# A helical minibinder against a bacterial short-chain dehydrogenase

One lysine stands out on the target, a bacterial short-chain dehydrogenase, because it pairs with two acidic side chains of the starting 94-residue minibinder. Beyond it runs a largely hydrophobic helical face. All structures and binding effects described here are computed, and none is measured.

Target sequence: MLVNNAGYTNPVPLQQVKMADFEKTINVNLYGPFTIVKTLLNRGNRFDLIVNIASTAGINGRSGWLTYSASKAAVINMSQVMREELSIYGTRVVCLSPGRTATDLRKTLAPDEDPSTIMQPEHVAQVINTMSSPVGRFIDSENIVVRQ

Starting binder: SDEVERLYDRLQSLAFDFAGDDFMKPLLDNFIASAGNEEDFYESLLTLIDIAITIYKQLNNPTDEDKELYKEFKELKKEVKKALKEFRKRERRQ

This is the structural model for those sequences.
């Protein structure tokens, strides 16, 4: 099982977005996972399951999160294409889109939020483990939202 | 600075030796081009090293060369972390 859980954000209003930060966001959140998958496949690796971690921000963006939201939307669509192309190898590709989760990335996105009031990383890990389990093979969704 | 150039050259050499295709080097160039300051530069190197380490750990049949490169990536990670820590100390003194 391969899990792509890269994330970077620098939340600012649209008019304050620096191109360097937008490029960094795309490099980390999109090109990183793409490069990992491409390199491993070209090295002859095959996977039963690939899990790409996006975000509910990739489905419904929020003010101040333009670059992050755009990058995660791209991850969602990239995962759909990976799922179609890699099916000939028997590879399942699942995109998980977590909502509010008490991660270091979330501290940057919402610095005033109490991390004890939201999902913990362990809850997302339990969903990942379910997808890799026998019952998870019956879950045939392109993008799975994970939230409280 | 000389430390920045040395760490960049080392990572570029390792990325060239490790990648079976040419995507690791273009990705390195994109990360470095997007670095807005010296701190961003070190963080970009750490991210790229972590990508390489992730690829290695997922290889089904790593070669002896892959195993040696993995050791070098881990050592370079330690060097970059040290350089970042020293940079942050210098910035706090100023």
């Amino acid at each position: 099982m391969l899990v792509n859980n890269a994330g970077y954000t620098n939340p600012v209003p649209l008019q304050q977005v620096k191109m360097a930060d937008f490029e960094k966001t795309i490099n980390v959140n999109l090109y990183g996972p793409f490069t990992i998958v491409k390199t491993l496949l070209n090295r002859g690796n095959r996977f039963d399951l690939i899990v790409n971690i996006a975000s509910t921000a990739g489905i419904n963006g929020r003010s101040g999160w333009l670059t992050y939201s755009a990058s995660k939307a791209a991850v969602i669509n990239m995962s759909q294409v990976m799922r179609e192309e890699l099916s000939i190898y028997g590879t399942r590709v699942v995109c998980l889109s977590p909502g509010r989760t008490a991660t270091d990335l979330r501290k940057t996105l919402a610095p005033d939020e109490d991390p004890s009031t939201i999902m913990q990383p362990e809850h997302v890990a339990q969903v990942i483990n379910t997808m890799s389990s026998p019952v998870g093979r019956f879950i045939d969704s392109e993008n799975i939202v994970v939230r409280q | 600075s000389d430390e920045v150039e040395r760490l960049y050259d080392r990572l570029q050499s390792l990325a060239f030796d490790f990648a079976g295709d040419d995507f690791m080097k273009p990705l390195l160039d994109n990360f470095i081009a997007s670095a807005g300051n010296e701190e961003d530069f070190y963080e970009s190197l750490l991210t790229l090293i972590d990508i390489a380490i992730t690829i290695y750990k997922q290889l089904n049949n790593p070669t002896d060369e892959d195993k040696e490169l993995y050791k070098e990536f881990k050592e370079l990670k330690k060097e970059v972390k040290k350089a970042l820590k020293e940079f942050r100390k210098r910035e706090r003194r100023q």

Each candidate carries substitutions in the binder and is compared with the parent, the best design up to that point. Substitutions come in groups, so explanations for individual positions are inferences.

## The loops beside helices 2 and 3

Candidate 1 is Phe23→Gln/Leu27→Met/Leu59→Trp. In the parent, Phe23 rests on target Phe34, Thr35 and Lys38, Leu27 on target Tyr31 and Thr35, and Leu59 on target Leu40 and Arg43. Computed binding goes down. Gln23 hydrogen-bonds to target Thr39 and Met27 adds target Gly32, but Trp59 loses target Leu40 and binder Phe31 leaves target Val28. The lost hydrophobic packing may outweigh the gains.

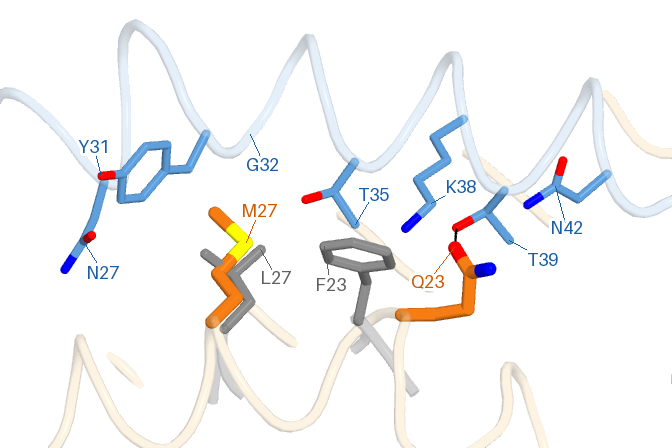
Leu27→Met and Phe23→Gln near target Tyr31, Thr35 and Thr39, with old side chains gray, new ones orange and target residues blue. Each close-up shows one of several predicted models, with close polar atoms joined by dashes; some don't hold up in repeat predictions, and the text doesn't count them.

Candidate 2, Phe18→Tyr/Gln58→Arg/Asn60→Asp, replaces a ring that grazes target Arg43 and two residues that hydrogen-bond to target Asn45; Gln58 also lies against target Leu2 and Leu40. Computed binding holds about level. Arg58 keeps those contacts and bonds to the backbone of target Met1, Asp60 stays on target Asn45, and Tyr18 finds no steady partner. This edge seems to accept either charge.

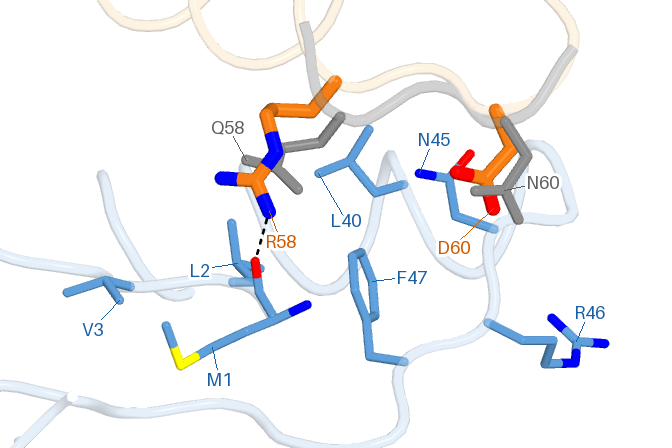
Gln58→Arg and Asn60→Asp beside target Met1, Leu2, Leu40 and Asn45.

In candidate 3, Asp21→Glu/Leu27→Asp/Asn60→Asp, the first position has no steady contact, while Leu27 covers target Tyr31 and Thr35 and Asn60 bonds to target Asn45. Again, computed binding scarcely moves. Glu21 stays free, Asp60 holds target Asn45, and Asp27 only brushes target Tyr31. New hydrogen bonds from binder Phe18 and Asp22 to target Arg43 and Asn42 may offset the reduced packing.

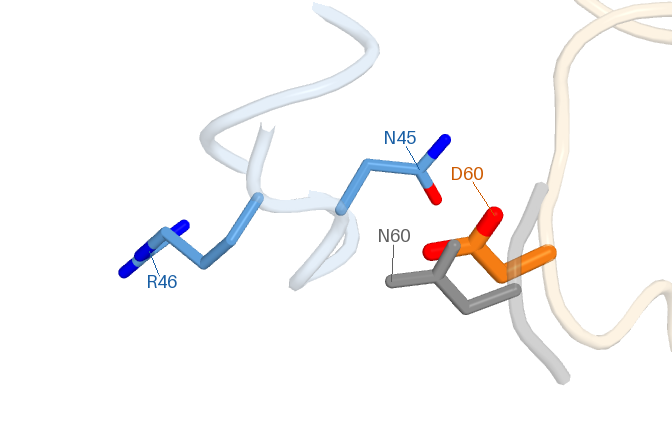
Asn60→Asp next to target Asn45 and Arg46.

## The faces of helices 2 and 3

Candidate 4, Asp40→Glu/Gln58→Arg/Leu59→Pro, alters a salt bridge to target Lys24 and two neighbors that share target Leu40. Computed binding goes down sharply, and no reliable arrangement of the complex emerges. Arg58 is tolerated in candidate 2, so suspicion falls on the longer acid or on proline, which could distort the end of helix 3.

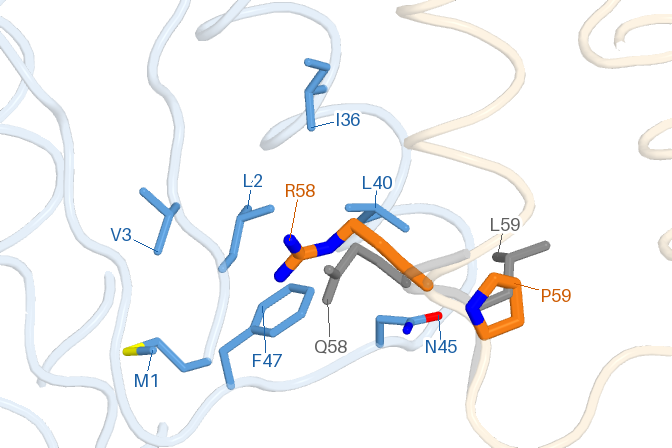
Gln58→Arg and Leu59→Pro, laid onto the parent's pose, near target Leu2, Leu40 and Asn45.

Candidate 5 introduces Asp21→Asn/Phe31→Tyr/Ile55→Lys. Asp21 has no steady partner, Phe31 lies on target Asn27 and Val28, and Ile55 nestles among target Ile36, Thr39 and Leu40. The result is a large fall in computed binding, with no dependable pose. Burying a lysine in that hydrophobic patch is a plausible cause, although the added hydroxyl may contribute.

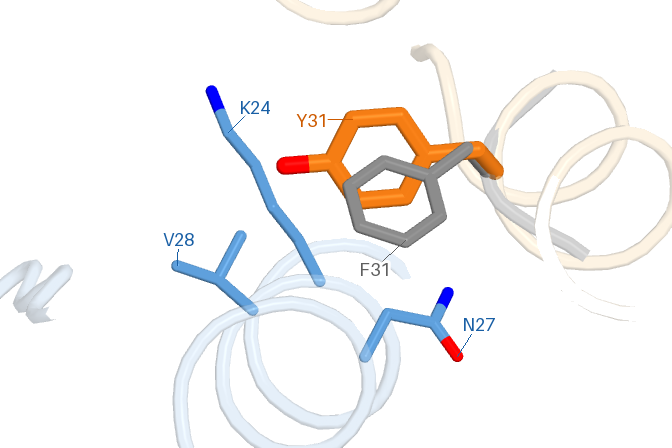
Phe31→Tyr, laid onto the parent's pose, near target Lys24, Asn27 and Val28.

Candidate 6, Asn30→Val/Phe31→His/Ile55→Leu, changes the same two packing residues along with Asn30, which makes a backbone hydrogen bond with target Asn27. Computed binding goes far down, and the binder's placement is uncertain. Leucine preserves hydrophobicity, so position 55 may need isoleucine's shape. Alternatively, a polar ring at binder position 31 may hurt both this candidate and the previous one.

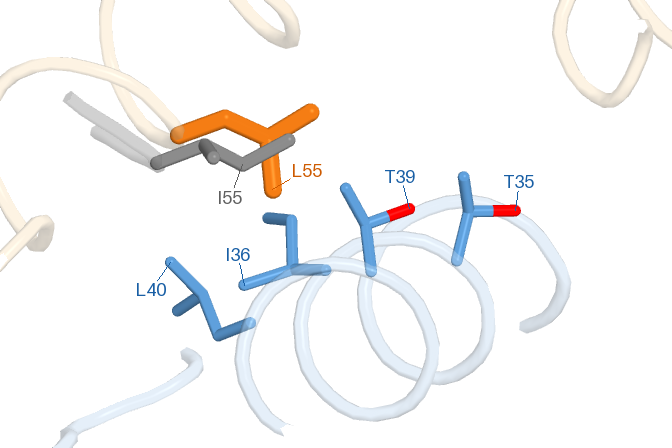
Ile55→Leu among target Thr35, Ile36, Thr39 and Leu40.

Candidate 7 combines Phe31→Leu/Gly36→Gln/Gln58→Asn. Phe31 touches target Asn27 and Val28, Gly36 has no steady contact, and Gln58 meets target Leu2, Leu40 and Asn45. Computed binding goes up, and all three substitutions pass into the new parent. Leu31 keeps only target Asn27, Gln36 reaches target Ala20, and Asn58 trades its bond to target Asn45 for packing on target Phe47. Wider coverage at both ends of the site may explain the gain.

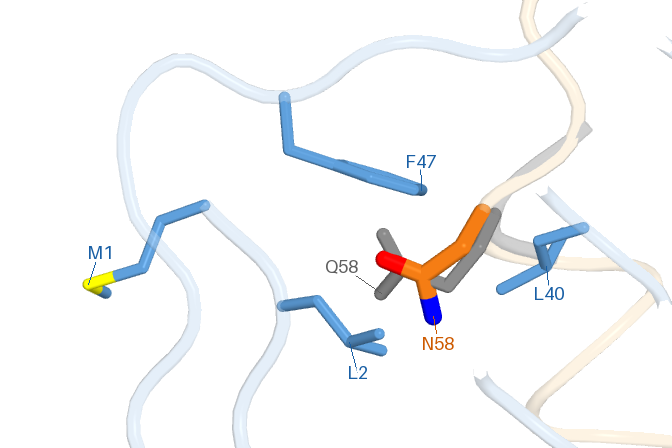
Gln58→Asn beside target Leu2, Leu40 and Phe47.

## The middle of the site and its charged flanks

Candidate 8, Phe18→Arg/Leu31→Ile/Glu43→Pro, replaces a glancing contact with target Arg43, packing on target Asn27, and a salt bridge to target Lys24, respectively. Computed binding goes down. Ile31 still meets target Asn27, but Arg18 and Pro43 engage nothing steadily. Proline removes the charge pair and may also disturb helix 3.

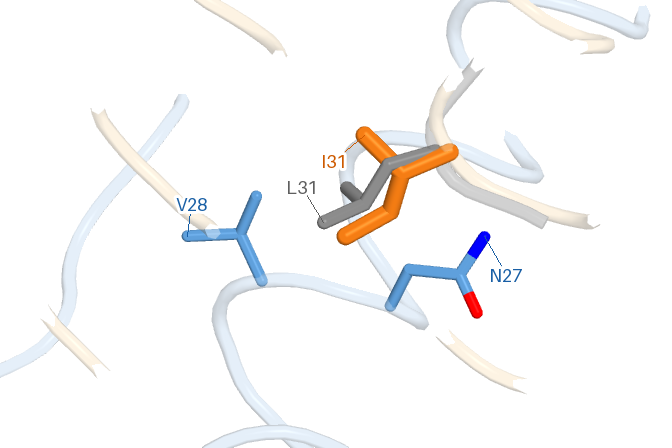
Leu31→Ile near target Asn27 and Val28.

Candidate 9 is Phe23→Asp/Met24→Leu/Thr47→Phe. The parent's Phe23 leans on target Lys38, while Met24 and Thr47 just skim target Thr35 and Val28. Up goes computed binding, and this trio is carried forward as the parent. Asp23 forms a salt bridge with target Lys38 and touches target Thr39, whereas Leu24 remains marginal. Binder Phe47 covers target Val28 and Gly32, and binder Ile51 now reaches that glycine too. Glycine leaves a hollow on a helix, so filling it probably helps, as may the new charge pair.

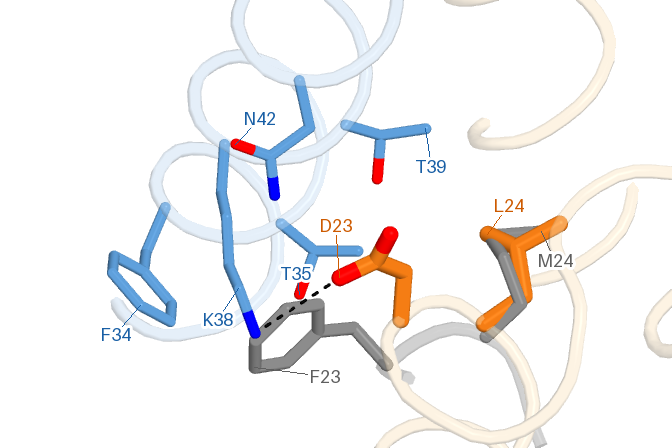
Phe23→Asp and Met24→Leu near target Thr35, Lys38 and Thr39.

Candidate 10, Phe18→Leu/Asp40→Tyr/Phe47→Leu, changes the residue grazing target Arg43, an acid paired with target Lys24, and the ring over target Val28 and Gly32. Computed binding goes down steeply. Leu18 gains a backbone hydrogen bond with target Arg43, but Tyr40 and Leu47 make only faint contact, and binder Ile51 leaves target Gly32. Losing the salt bridge and central packing together is the likely cost.

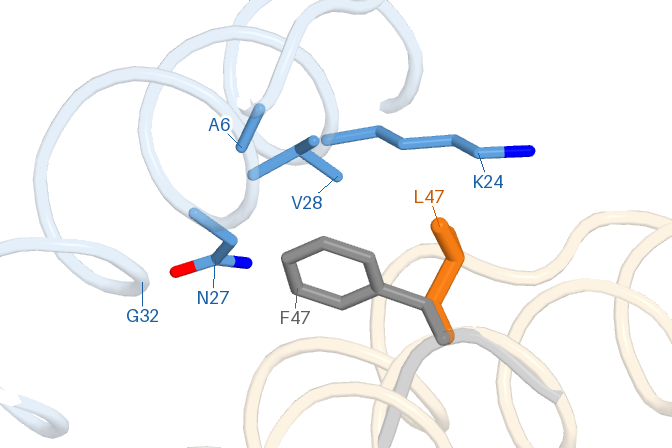
Phe47→Leu facing target Lys24, Val28 and Gly32.

In candidate 11, Ser34→Ile/Asn60→Gln/Lys81→Glu, the outgoing Ser34 touches target Ala20, Asn60 holds target Asn45, and Lys81 has no steady contact. Computed binding is essentially unchanged. Ile34 lies against target Glu23 and Lys24, Gln60 adds a bond to the backbone of target Arg46, and Glu81 remains unengaged. Such rim contacts may add little because water competes for them.

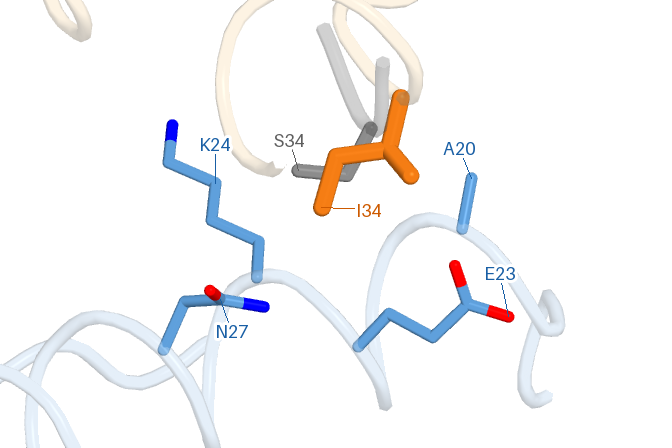
Ser34→Ile beside target Ala20, Glu23 and Lys24.

## Around the target's Ala20 to Gly32 stretch

Candidate 12 carries Phe18→Tyr/Leu31→Phe/Gln36→Asn, at positions that respectively skim target Arg43 and rest on target Asn27 and Ala20. Computed binding goes down. Tyr18 packs against target Thr39 and bonds to target Arg43, and Phe31 regains target Val28, while the shorter Asn36 hardly reaches target Ala20 and binder Asp23 loses target Thr39. With more contacts gained than lost, the interface offers no clear explanation.

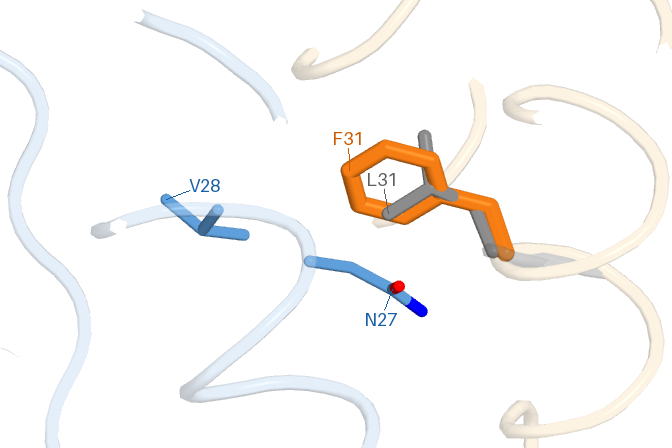
Leu31→Phe against target Asn27 and Val28.

Candidate 13 is Phe18→Leu/Phe47→Leu/Leu59→Ile. Phe18 lightly touches target Arg43, binder Phe47 spans target Val28 and Gly32, and Leu59 sits on target Leu40 and Arg43. Here too, computed binding goes down. Leu18 stays marginal, Leu47 misses the glycine, and Ile59 only brushes its neighbors, suggesting looser packing at two sites. Candidate 10 shares both leucine substitutions and falls further, which hints that Asp40→Tyr costs more than Leu59→Ile.

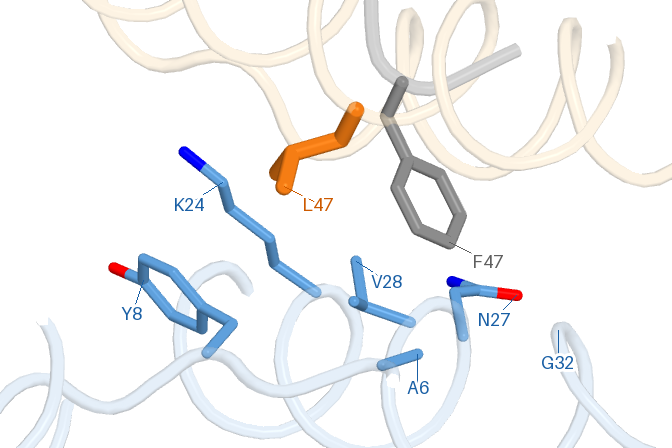
Phe47→Leu near target Asn27, Val28 and Gly32.

Candidate 14, Gln36→Trp/Asp40→Gln/Phe47→Trp, replaces the contact with target Ala20, a salt bridge to target Lys24, and the ring on target Val28 and Gly32. A drop in computed binding follows. Trp36 adds target Asp21 and Trp47 adds target Asn27, but Gln40 offers the lysine only a neutral hydrogen bond, and binder Ile51 loses target Gly32. Extra bulk apparently cannot make up for the charge and may crowd the center.

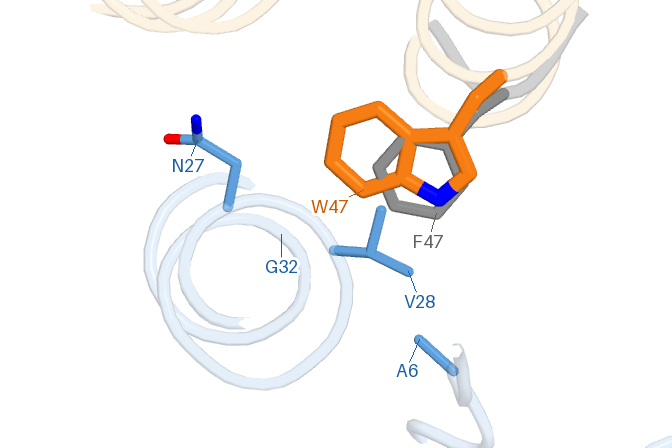
Phe47→Trp over target Asn27, Val28 and Gly32.

Candidate 15 is Asn30→Tyr/Ser34→Asp/Asp40→Asn. In the parent, Asn30 makes a backbone hydrogen bond with target Asn27, Ser34 touches target Ala20, and Asp40 pairs with target Lys24. Computed binding goes down by a wide margin. Tyr30 settles on target Tyr31, but Asp34 comes close to the like-charged target Glu23, Asn40 has no steady partner, and binder Gln36 leaves target Ala20. Repulsion probably compounds the loss of the salt bridge.

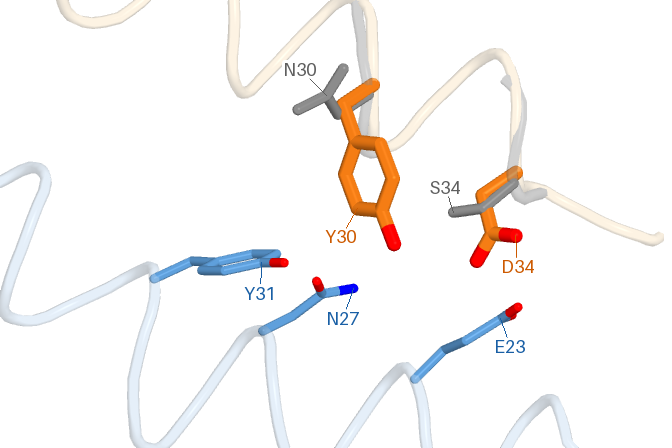
Ser34→Asp and Asn30→Tyr near target Glu23, Asn27 and Tyr31, with the old binder laid onto the new pose.

## What the target wants from a binder

Candidate 9 is the best design overall, with a confidently modelled interface and computed binding far above the start. It carries Phe23→Asp/Met24→Leu/Phe31→Leu/Gly36→Gln/Thr47→Phe/Gln58→Asn.

Final binder: SDEVERLYDRLQSLAFDFAGDDDLKPLLDNLIASAQNEEDFYESLLFLIDIAITIYKNLNNPTDEDKELYKEFKELKKEVKKALKEFRKRERRQ

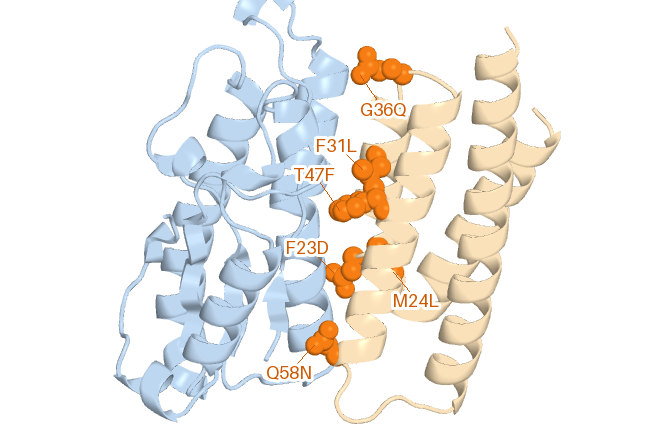
The final complex, with the target pale blue, the binder pale orange and side chains that differ from the start as orange spheres.

The predictions favor a hydrophobic center on binder helix 3. Binder Phe47 and Ile51 cover the hollow at target Gly32, while binder Ile51, Thr54, Ile55 and Leu59 follow the patch formed by target Ile36 and Leu40. Binder Leu31, Gln36 and Asn58 extend the contact to target Asn27, Ala20 and Phe47, respectively.

Around that center, the predictions favor acids facing the target's basic residues: binder Asp40 and Glu43 at target Lys24, binder Asp23 at target Lys38, and binder Asp66 at target Arg43. Binder position 60 accepts several polar side chains.

Every candidate that replaces binder Asp40, Ile55 or Leu59 has lower computed binding, although none isolates those changes. The predictions also argue against proline in or just after helix 3, polar rings at binder position 31, leucine or tryptophan in place of binder Phe47, and an acid beside target Glu23.